A glutamine sits just short of the C terminus of Saccharomycetales large ribosomal subunit protein eL38, on a strand where its amide and backbone both offered hydrogen-bonding partners. That strand, the proline-containing loop before it and a nearby helix formed the site for a 113-residue nanobody. All structures and effects here came from computational prediction, and none was confirmed by experiment.

Target: MAREITDIKQFVELARRSDVKTATIKTHTISKSNGKKVNQTKFKVRGTKYLYTLIVNDEGKAKKLVQALPPTLKVTQV

Starting nanobody: EVQLVESGGGVVQPGGSLRLSCVASRITVSRIIIAWYRQTPGNQRDWLATILVNGTIYYADSVKGRFTVSRDNAKNTVYLQMNSLRPEDTALYYCRDMNNNYWGQGTLVTVSS

Co-folded model of the target and the binder:
Amino acid sequence: MAREITDIKQFVELARRSDVKTATIKTHTISKSNGKKVNQTKFKVRGTKYLYTLIVNDEGKAKKLVQALPPTLKVTQV
Amino acid sequence: EVQLVESGGGVVQPGGSLRLSCVASRITVSRIIIAWYRQTPGNQRDWLATILVNGTIYYADSVKGRFTVSRDNAKNTVYLQMNSLRPEDTALYYCRDMNNNYWGQGTLVTVSS
């Protein structure tokens, strides 16, 4: 099952659970009508029951999340 | 087996610069997430920067503007350029393969007059 989390602190707490061993980072590029591109970054962690997703649109939040991920996680980018 | 080897550490005066290298073997650096950390005795490792596969780079606030990460795919190497060094930058510096959770042996940086 998939579940979106909107609070960074809550997501980090989920990422620290003992049943969470991997994280995935996916960047999605959205083209605006003026031809400019905006990046959206999704962070995903899989627990026993749910795949938890946090969506961030700004570098500051993405940086905080990358910094906060447990050093025991294996992290991939798709 | 994946190996990461850091080099380029040394003794430098405050305000000086060093470039650290993280050379990978048996894995391609452009296909993995590489991060830099440092550690002082008695403390946990501090995160400094991460370079993603797509080339996006994040920096800790403590080093932003002074440290720069780059990747040279032809040499299978990730660099940490350290400028405006301060005595508090004295530490053992590590690179980490975040995909496979491998760490290098570290390279020592000493900043003192």
């Amino acid at each position: 099952m998939a579940r979106e989390i909107t609070d960074i602190k809550q997501f980090v707490e989920l990422a620290r659970r003992s049943d969470v061993k991997t994280a995935t980072i996916k960047t999605h590029t959205i083209s605006k009508s003026n031809g400019k591109k905006v990046n959206q970054t999704k962070f995903k962690v899989r627990g026993t029951k749910y795949l938890y997703t946090l969506i961030v649109n700004d570098e500051g939040k993405a940086k905080k999340l990358v910094q906060a991920l447990p050093p025991t996680l294996k992290v991939t980018q798709v | 087996e994946v190996q990461l080897v850091e080099s380029g550490g040394g003794v430098v005066q405050p305000g000086g610069s060093l470039r650290l290298s993280c050379v990978a073997s048996r894995i391609t650096v452009s296909r993995i997430i590489i991060a830099w950390y440092r550690q002082t005795p008695g403390n946990q490792r501090d995160w400094l920067a991460t370079i993603l596969v797509n080339g996006t780079i994040y920096y800790a606030d403590s080093v932003k503007g002074r440290f720069t990460v780059s990747r040279d795919n032809a040499k299978n190497t990730v660099y940490l350029q350290m400028n405006s060094l301060r005595p508090e930058d004295t530490a053992l510096y590590y690179c980490r393969d975040m995909n496979n959770n491998y760490w290098g042996q570290g390279t020592l940086v000493t900043v003192s007059s």

Numbering is sequential along each chain, and all mutations were in the nanobody. Each mutant was built from and compared with the running best, initially the starting design.

The mutant p.Leu52Ser with p.Asn99Val was expected to hurt binding severely. CDR2 Leu52 had rested against target Ile25 and Gln77, and CDR3 Asn99 against target Thr76. No reliable pose emerged, so lost hydrophobic bulk at 52 was only a possible cause.

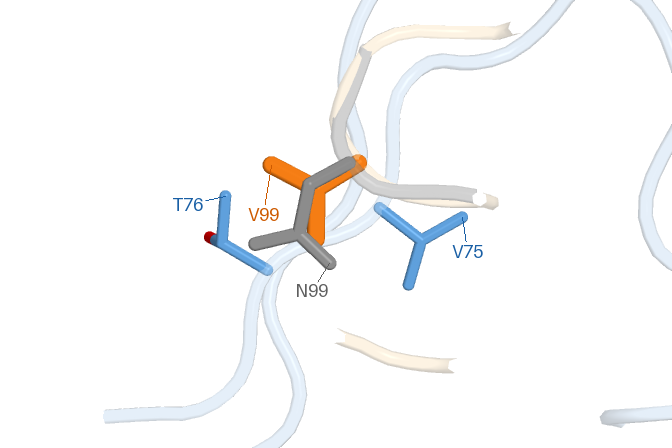
p.Asn99Val laid onto the earlier pose near target Val75 and Thr76, with the old side chain gray, the new one orange and target residues blue. In every panel, a dashed line is a polar contact in that particular model; the text goes by what most predictions agree on, which may be fewer bonds.

Pairing p.Tyr58Phe with p.Asn99Thr was expected to hurt. Without its hydroxyl, CDR2 residue 58 kept helix residues Ala62, Lys63 and Val66 of the target but lost Glu59. Thr99 traded contact with target Thr76 for a hydrogen bond to the Val75 backbone, evidently without net benefit.

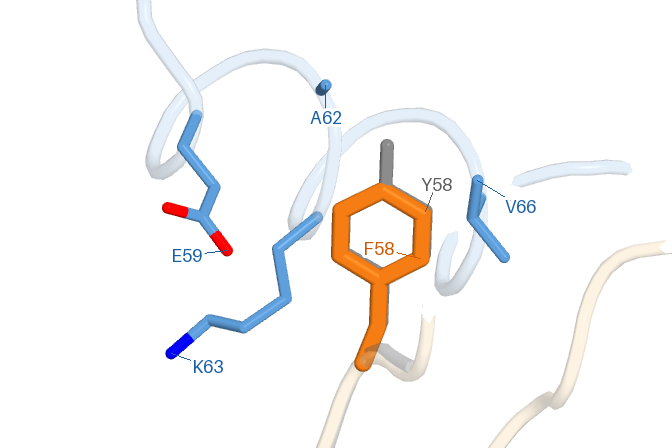
p.Tyr58Phe beside target Glu59, Ala62, Lys63 and Val66.

Together, p.Tyr59Phe and p.Asn99Trp were expected to hurt badly. CDR2 Tyr59 had only grazed target Lys63, while Trp99 put a large ring where asparagine had met target Thr76. Crowding was plausible, but the complex was too uncertain to show it.

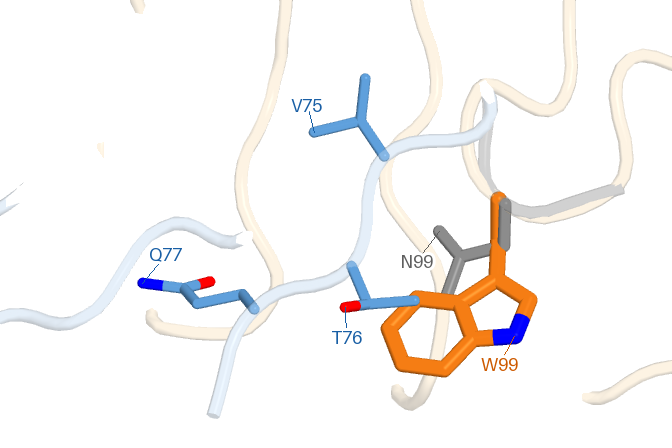
p.Asn99Trp laid onto the earlier pose near target Val75, Thr76 and Gln77.

For p.Tyr58Thr with p.Asn100Val, the expectation was again serious harm. No dependable pose formed. Threonine probably could not cover the target helix as the Tyr58 ring had, whereas CDR3 Asn100 had merely brushed target Lys74.

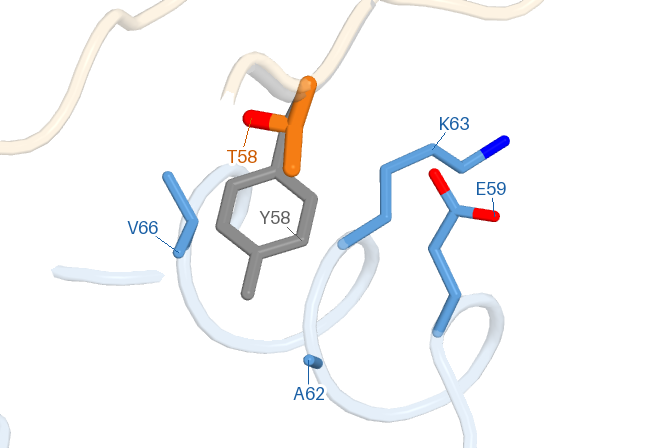
p.Tyr58Thr laid onto the earlier pose near target Glu59, Ala62, Lys63 and Val66.

The combination of p.Asn54Pro and p.Asn101Phe was expected to hurt greatly. CDR2 Asn54 had hydrogen-bonded to target Gln77 through backbone and side chain, and CDR3 Asn101 to the backbone of target Pro71 and Thr72. Proline lacks a backbone NH and phenylalanine a polar side chain, so either might explain why no convincing pose was found.

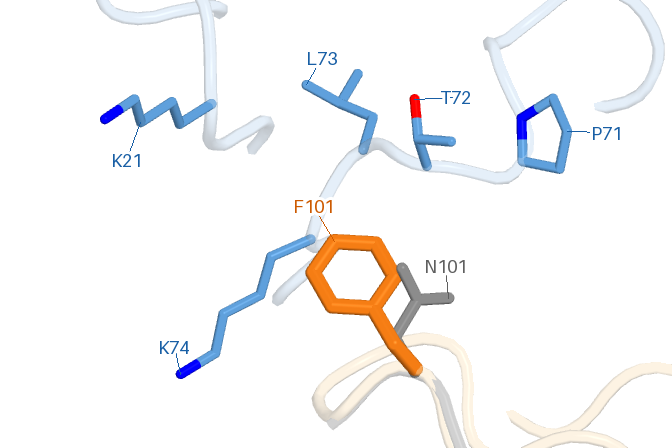
p.Asn101Phe near target Lys21 and Pro71 through Lys74.

Introducing p.Val53Thr and p.Asn54Ser was expected to make little difference. Both CDR2 residues kept their backbone hydrogen bonds to target Gln77 and packed less against it. Thr53 added a side-chain bond and Ser54 replaced that of asparagine, so gains and losses may have cancelled. The running best stayed unchanged.

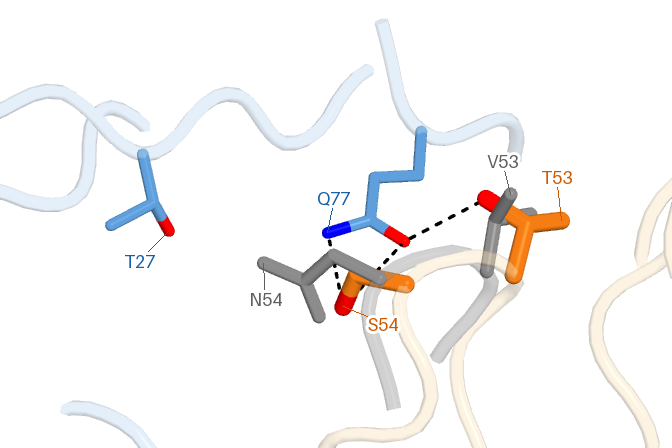
p.Val53Thr and p.Asn54Ser beside target Thr27 and Gln77.

With p.Tyr59Ile and p.Asn99Ile, binding was expected to be badly hurt. The nanobody could not be placed reliably. Tyr59 had offered little contact, and isoleucine was another nonpolar replacement beside target Thr76, hinting that position 99 suited a polar group.

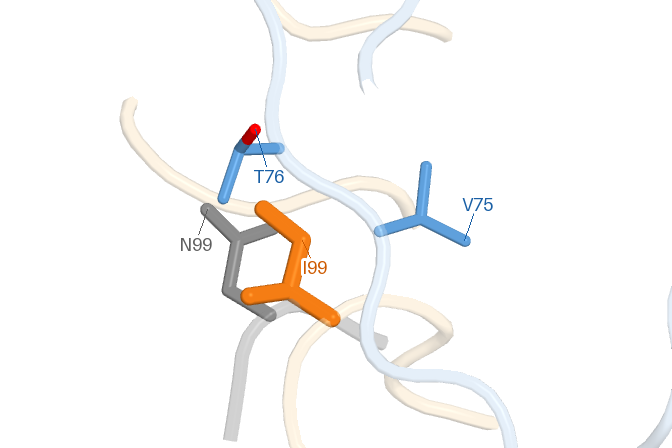
p.Asn99Ile laid onto the earlier pose near target Val75 and Thr76.

The mutations p.Met98Phe and p.Asn101Gln were expected to hurt considerably. CDR3 Met98 had lain against target Val75 and paired with it backbone to backbone. A rigid ring there, or a longer amide reaching for the target loop from 101, may have fitted poorly, but no trustworthy pose separated these possibilities.

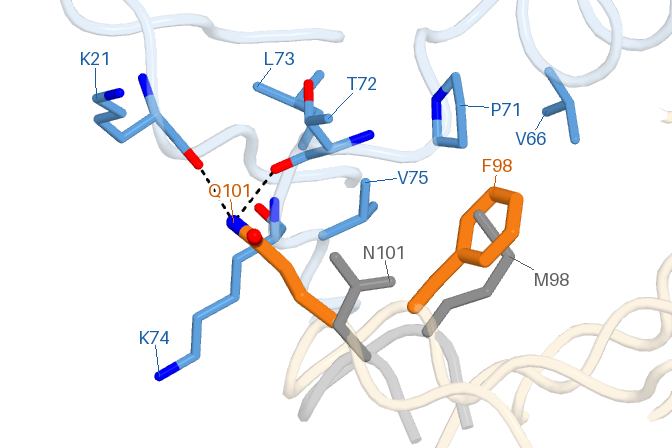
p.Met98Phe and p.Asn101Gln near target Lys21, Val66 and Pro71 through Val75.

Combining p.Asn99Thr with p.Asn101Leu was expected to help, and this became the running best. Thr99 touched target Val75 and hydrogen-bonded to its backbone. Leu101 gave up asparagine's hydrogen bonds to lie against target Thr72, Leu73 and Lys74, suggesting that this stretch welcomed aliphatic packing. Elsewhere, nanobody Tyr59 gained a backbone bond to target Lys63, while Asn54 lost its side-chain bond to Gln77 and Arg96 lost its Pro71 packing and Leu73 bond. Thr99 had also appeared in a poorer mutant, so its own contribution was unclear.

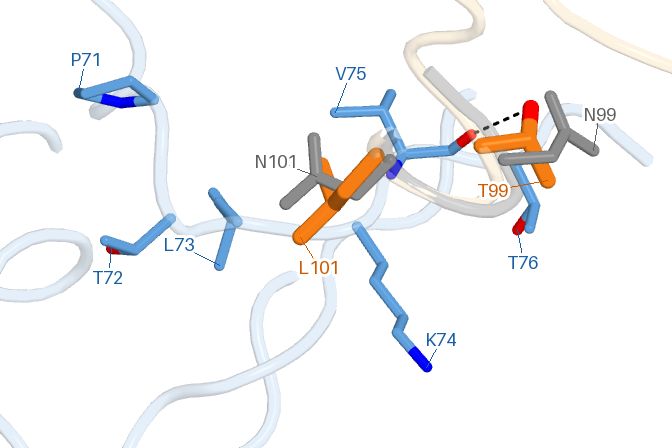
p.Asn99Thr and p.Asn101Leu along target Pro71 through Thr76.

On that background, p.Val53Thr with p.Asn54Arg was expected to help and was carried forward. Thr53 again exchanged packing for a side-chain hydrogen bond to target Gln77. Arg54 kept the backbone bond and packing there and also reached the backbone of target Val78. A long, positive side chain plausibly suited the chain's end, although neither mutation was tried alone.

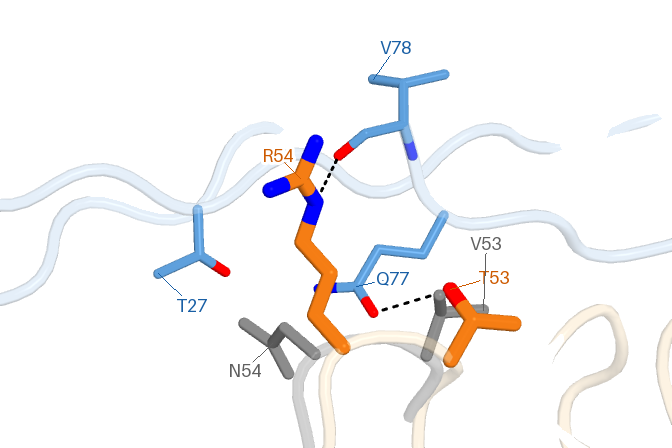
p.Val53Thr and p.Asn54Arg beside target Thr27, Gln77 and Val78.

The aromatic exchanges p.Tyr58Phe and p.Tyr59Trp were expected to hurt. Phe58 again lost target Glu59, and Trp59 only skimmed Lys63, without the backbone bond. Both mutants containing Phe58 had fared worse, which suggested, without proving, a role for the hydroxyl.

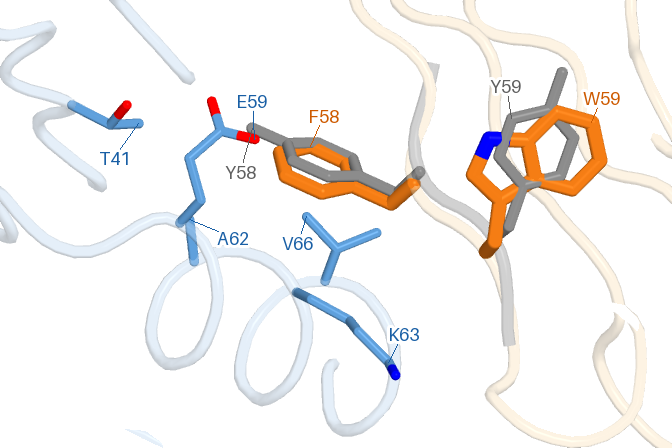
p.Tyr58Phe and p.Tyr59Trp near target Thr41, Glu59, Ala62, Lys63 and Val66.

Substantial harm was expected from p.Leu52Ile with p.Leu101Gly. No credible pose remained. Glycine removed the side chain covering target Thr72 through Lys74, and isoleucine's earlier branch may have fitted Ile25 and Gln77 less well.

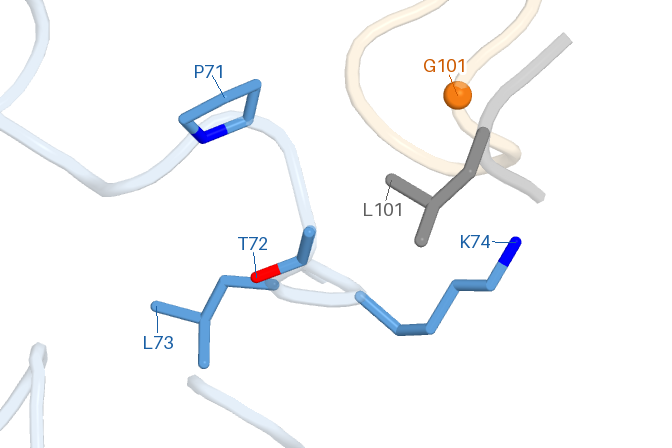
p.Leu101Gly beside target Pro71 through Lys74.

The mutant carrying p.Ile33Val and p.Leu101Phe was expected to hurt markedly. CDR1 Val33 still touched target Val75 and Thr76, and Phe101 kept leucine's partners. Thr99 shifted its packing from target Val75 to Lys74, and Tyr59 lost its bond to Lys63. These modest changes did not explain so large a drop.

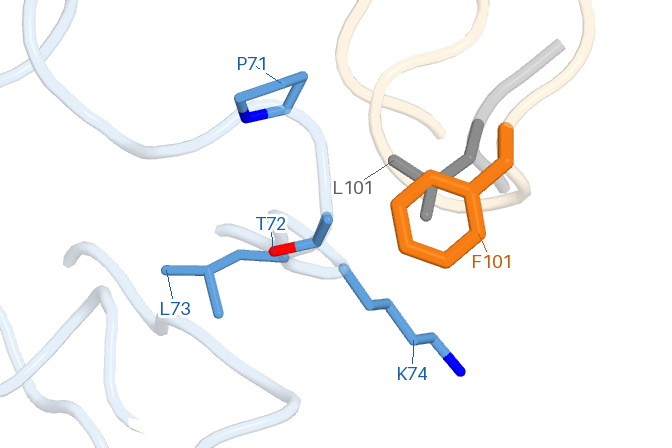
p.Leu101Phe beside target Pro71 through Lys74.

In CDR3, p.Arg96Ser with p.Met98Arg was expected to help, giving a new running best. Ser96 made no stable contact, surrendering arginine's bond to the target Pro71 backbone. Arg98 retained the backbone pairing with target Val75 and added a hydrogen bond to the Pro70 backbone. Arginine may have reached the loop's carbonyls better from 98, enough to outweigh the accompanying loss of the Tyr59 bond to target Lys63 and of Thr99 packing on Val75.

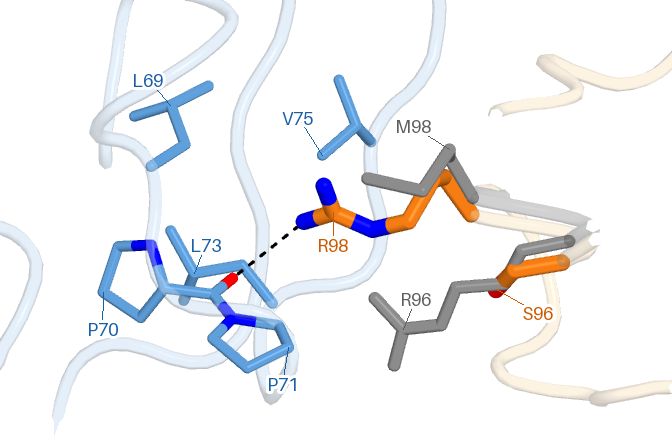
p.Arg96Ser and p.Met98Arg near target Leu69, Pro70, Pro71, Leu73 and Val75.

Adding p.Arg98Gln and p.Leu101Ser was expected to hurt sharply. Gln98 kept the pairing with target Val75 but lost Pro70, and Ser101 touched only Lys74. Both shorter side chains thus withdrew from the target loop, and new contact between nanobody Trp103 and target Pro71 apparently did not compensate.

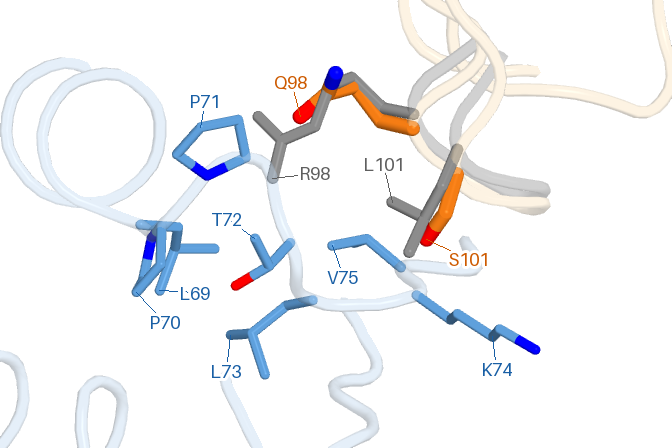
p.Arg98Gln and p.Leu101Ser along target Leu69 through Val75.

Together, p.Thr53Asp and p.Thr99Ile were expected to hurt heavily. The threonines had hydrogen-bonded to target Gln77 and the Val75 backbone, respectively. Neither replacement had a hydroxyl to donate, and aspartate brought negative charge near the target's C terminus, but the lack of a reliable pose left these explanations tentative.

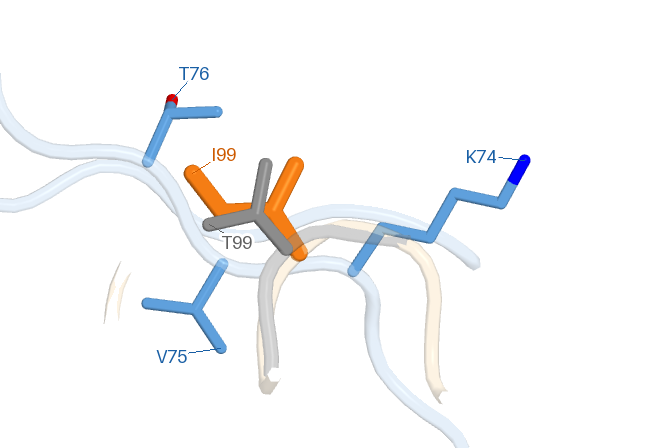
p.Thr99Ile laid onto the earlier pose near target Lys74, Val75 and Thr76.

The pair p.Thr53His and p.Arg98Tyr was expected to hurt severely. Rings replaced the side chains bonded to target Gln77 and Pro70, and the placement became uncertain. As with Phe98 earlier, an aromatic residue may have been too rigid to fit beside the target loop.

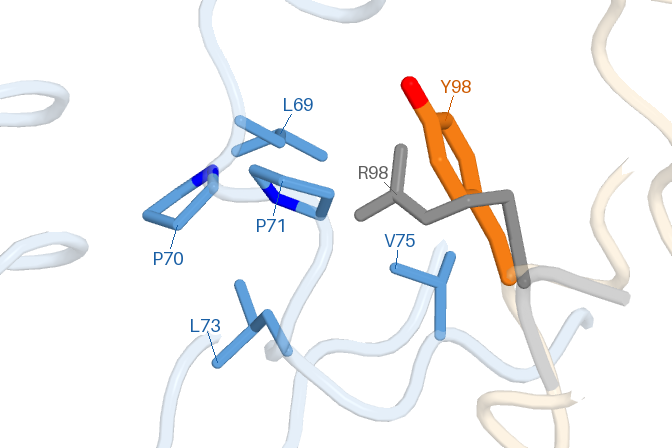
p.Arg98Tyr near target Leu69, Pro70, Pro71, Leu73 and Val75.

The overall best carried p.Val53Thr, p.Asn54Arg, p.Arg96Ser, p.Met98Arg, p.Asn99Thr and p.Asn101Leu. It was predicted to bind far better than the starting design, with moderate confidence in its interface.

Final nanobody: EVQLVESGGGVVQPGGSLRLSCVASRITVSRIIIAWYRQTPGNQRDWLATILTRGTIYYADSVKGRFTVSRDNAKNTVYLQMNSLRPEDTALYYCSDRTNLYWGQGTLVTVSS

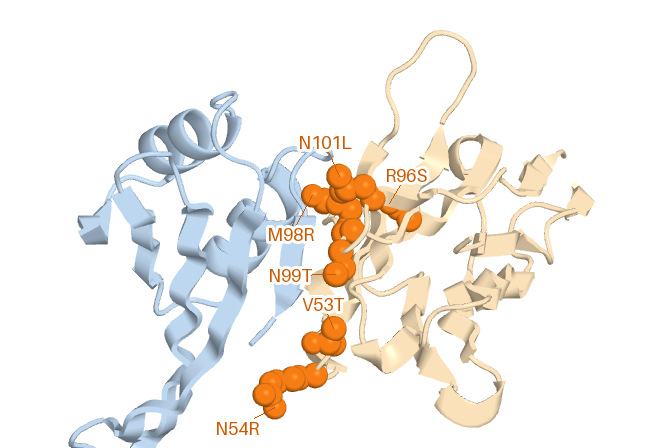
The whole final complex, with the target pale blue, the nanobody pale orange and side chains differing from the start as orange spheres.

The predictions favored a nanobody that hydrogen-bonded along the target's terminal strand and packed on either side. At target Gln77 and Val78, that meant a small residue at 53, threonine in the best design, and arginine at 54. At target Val75 and the preceding loop, it meant backbone pairing and a long donor from Arg98, a small hydroxyl from Thr99 and aliphatic bulk from Leu101, with small serine accepted at 96.

Nanobody Ile33 and Leu52 supplied hydrophobic contact with the target strands. Trp47, Thr50 and Tyr58 covered the helix, where Asp61 formed a salt bridge with target Lys63, although positions 47, 50 and 61 were never varied. Because mutations always came in pairs, individual blame stayed uncertain, but the predictions argued against nonpolar residues at 99, aromatics at 98, tiny or aromatic residues at 101, proline at 54, aspartate or histidine at 53, and replacing Ile33, Leu52, Tyr58 or Tyr59.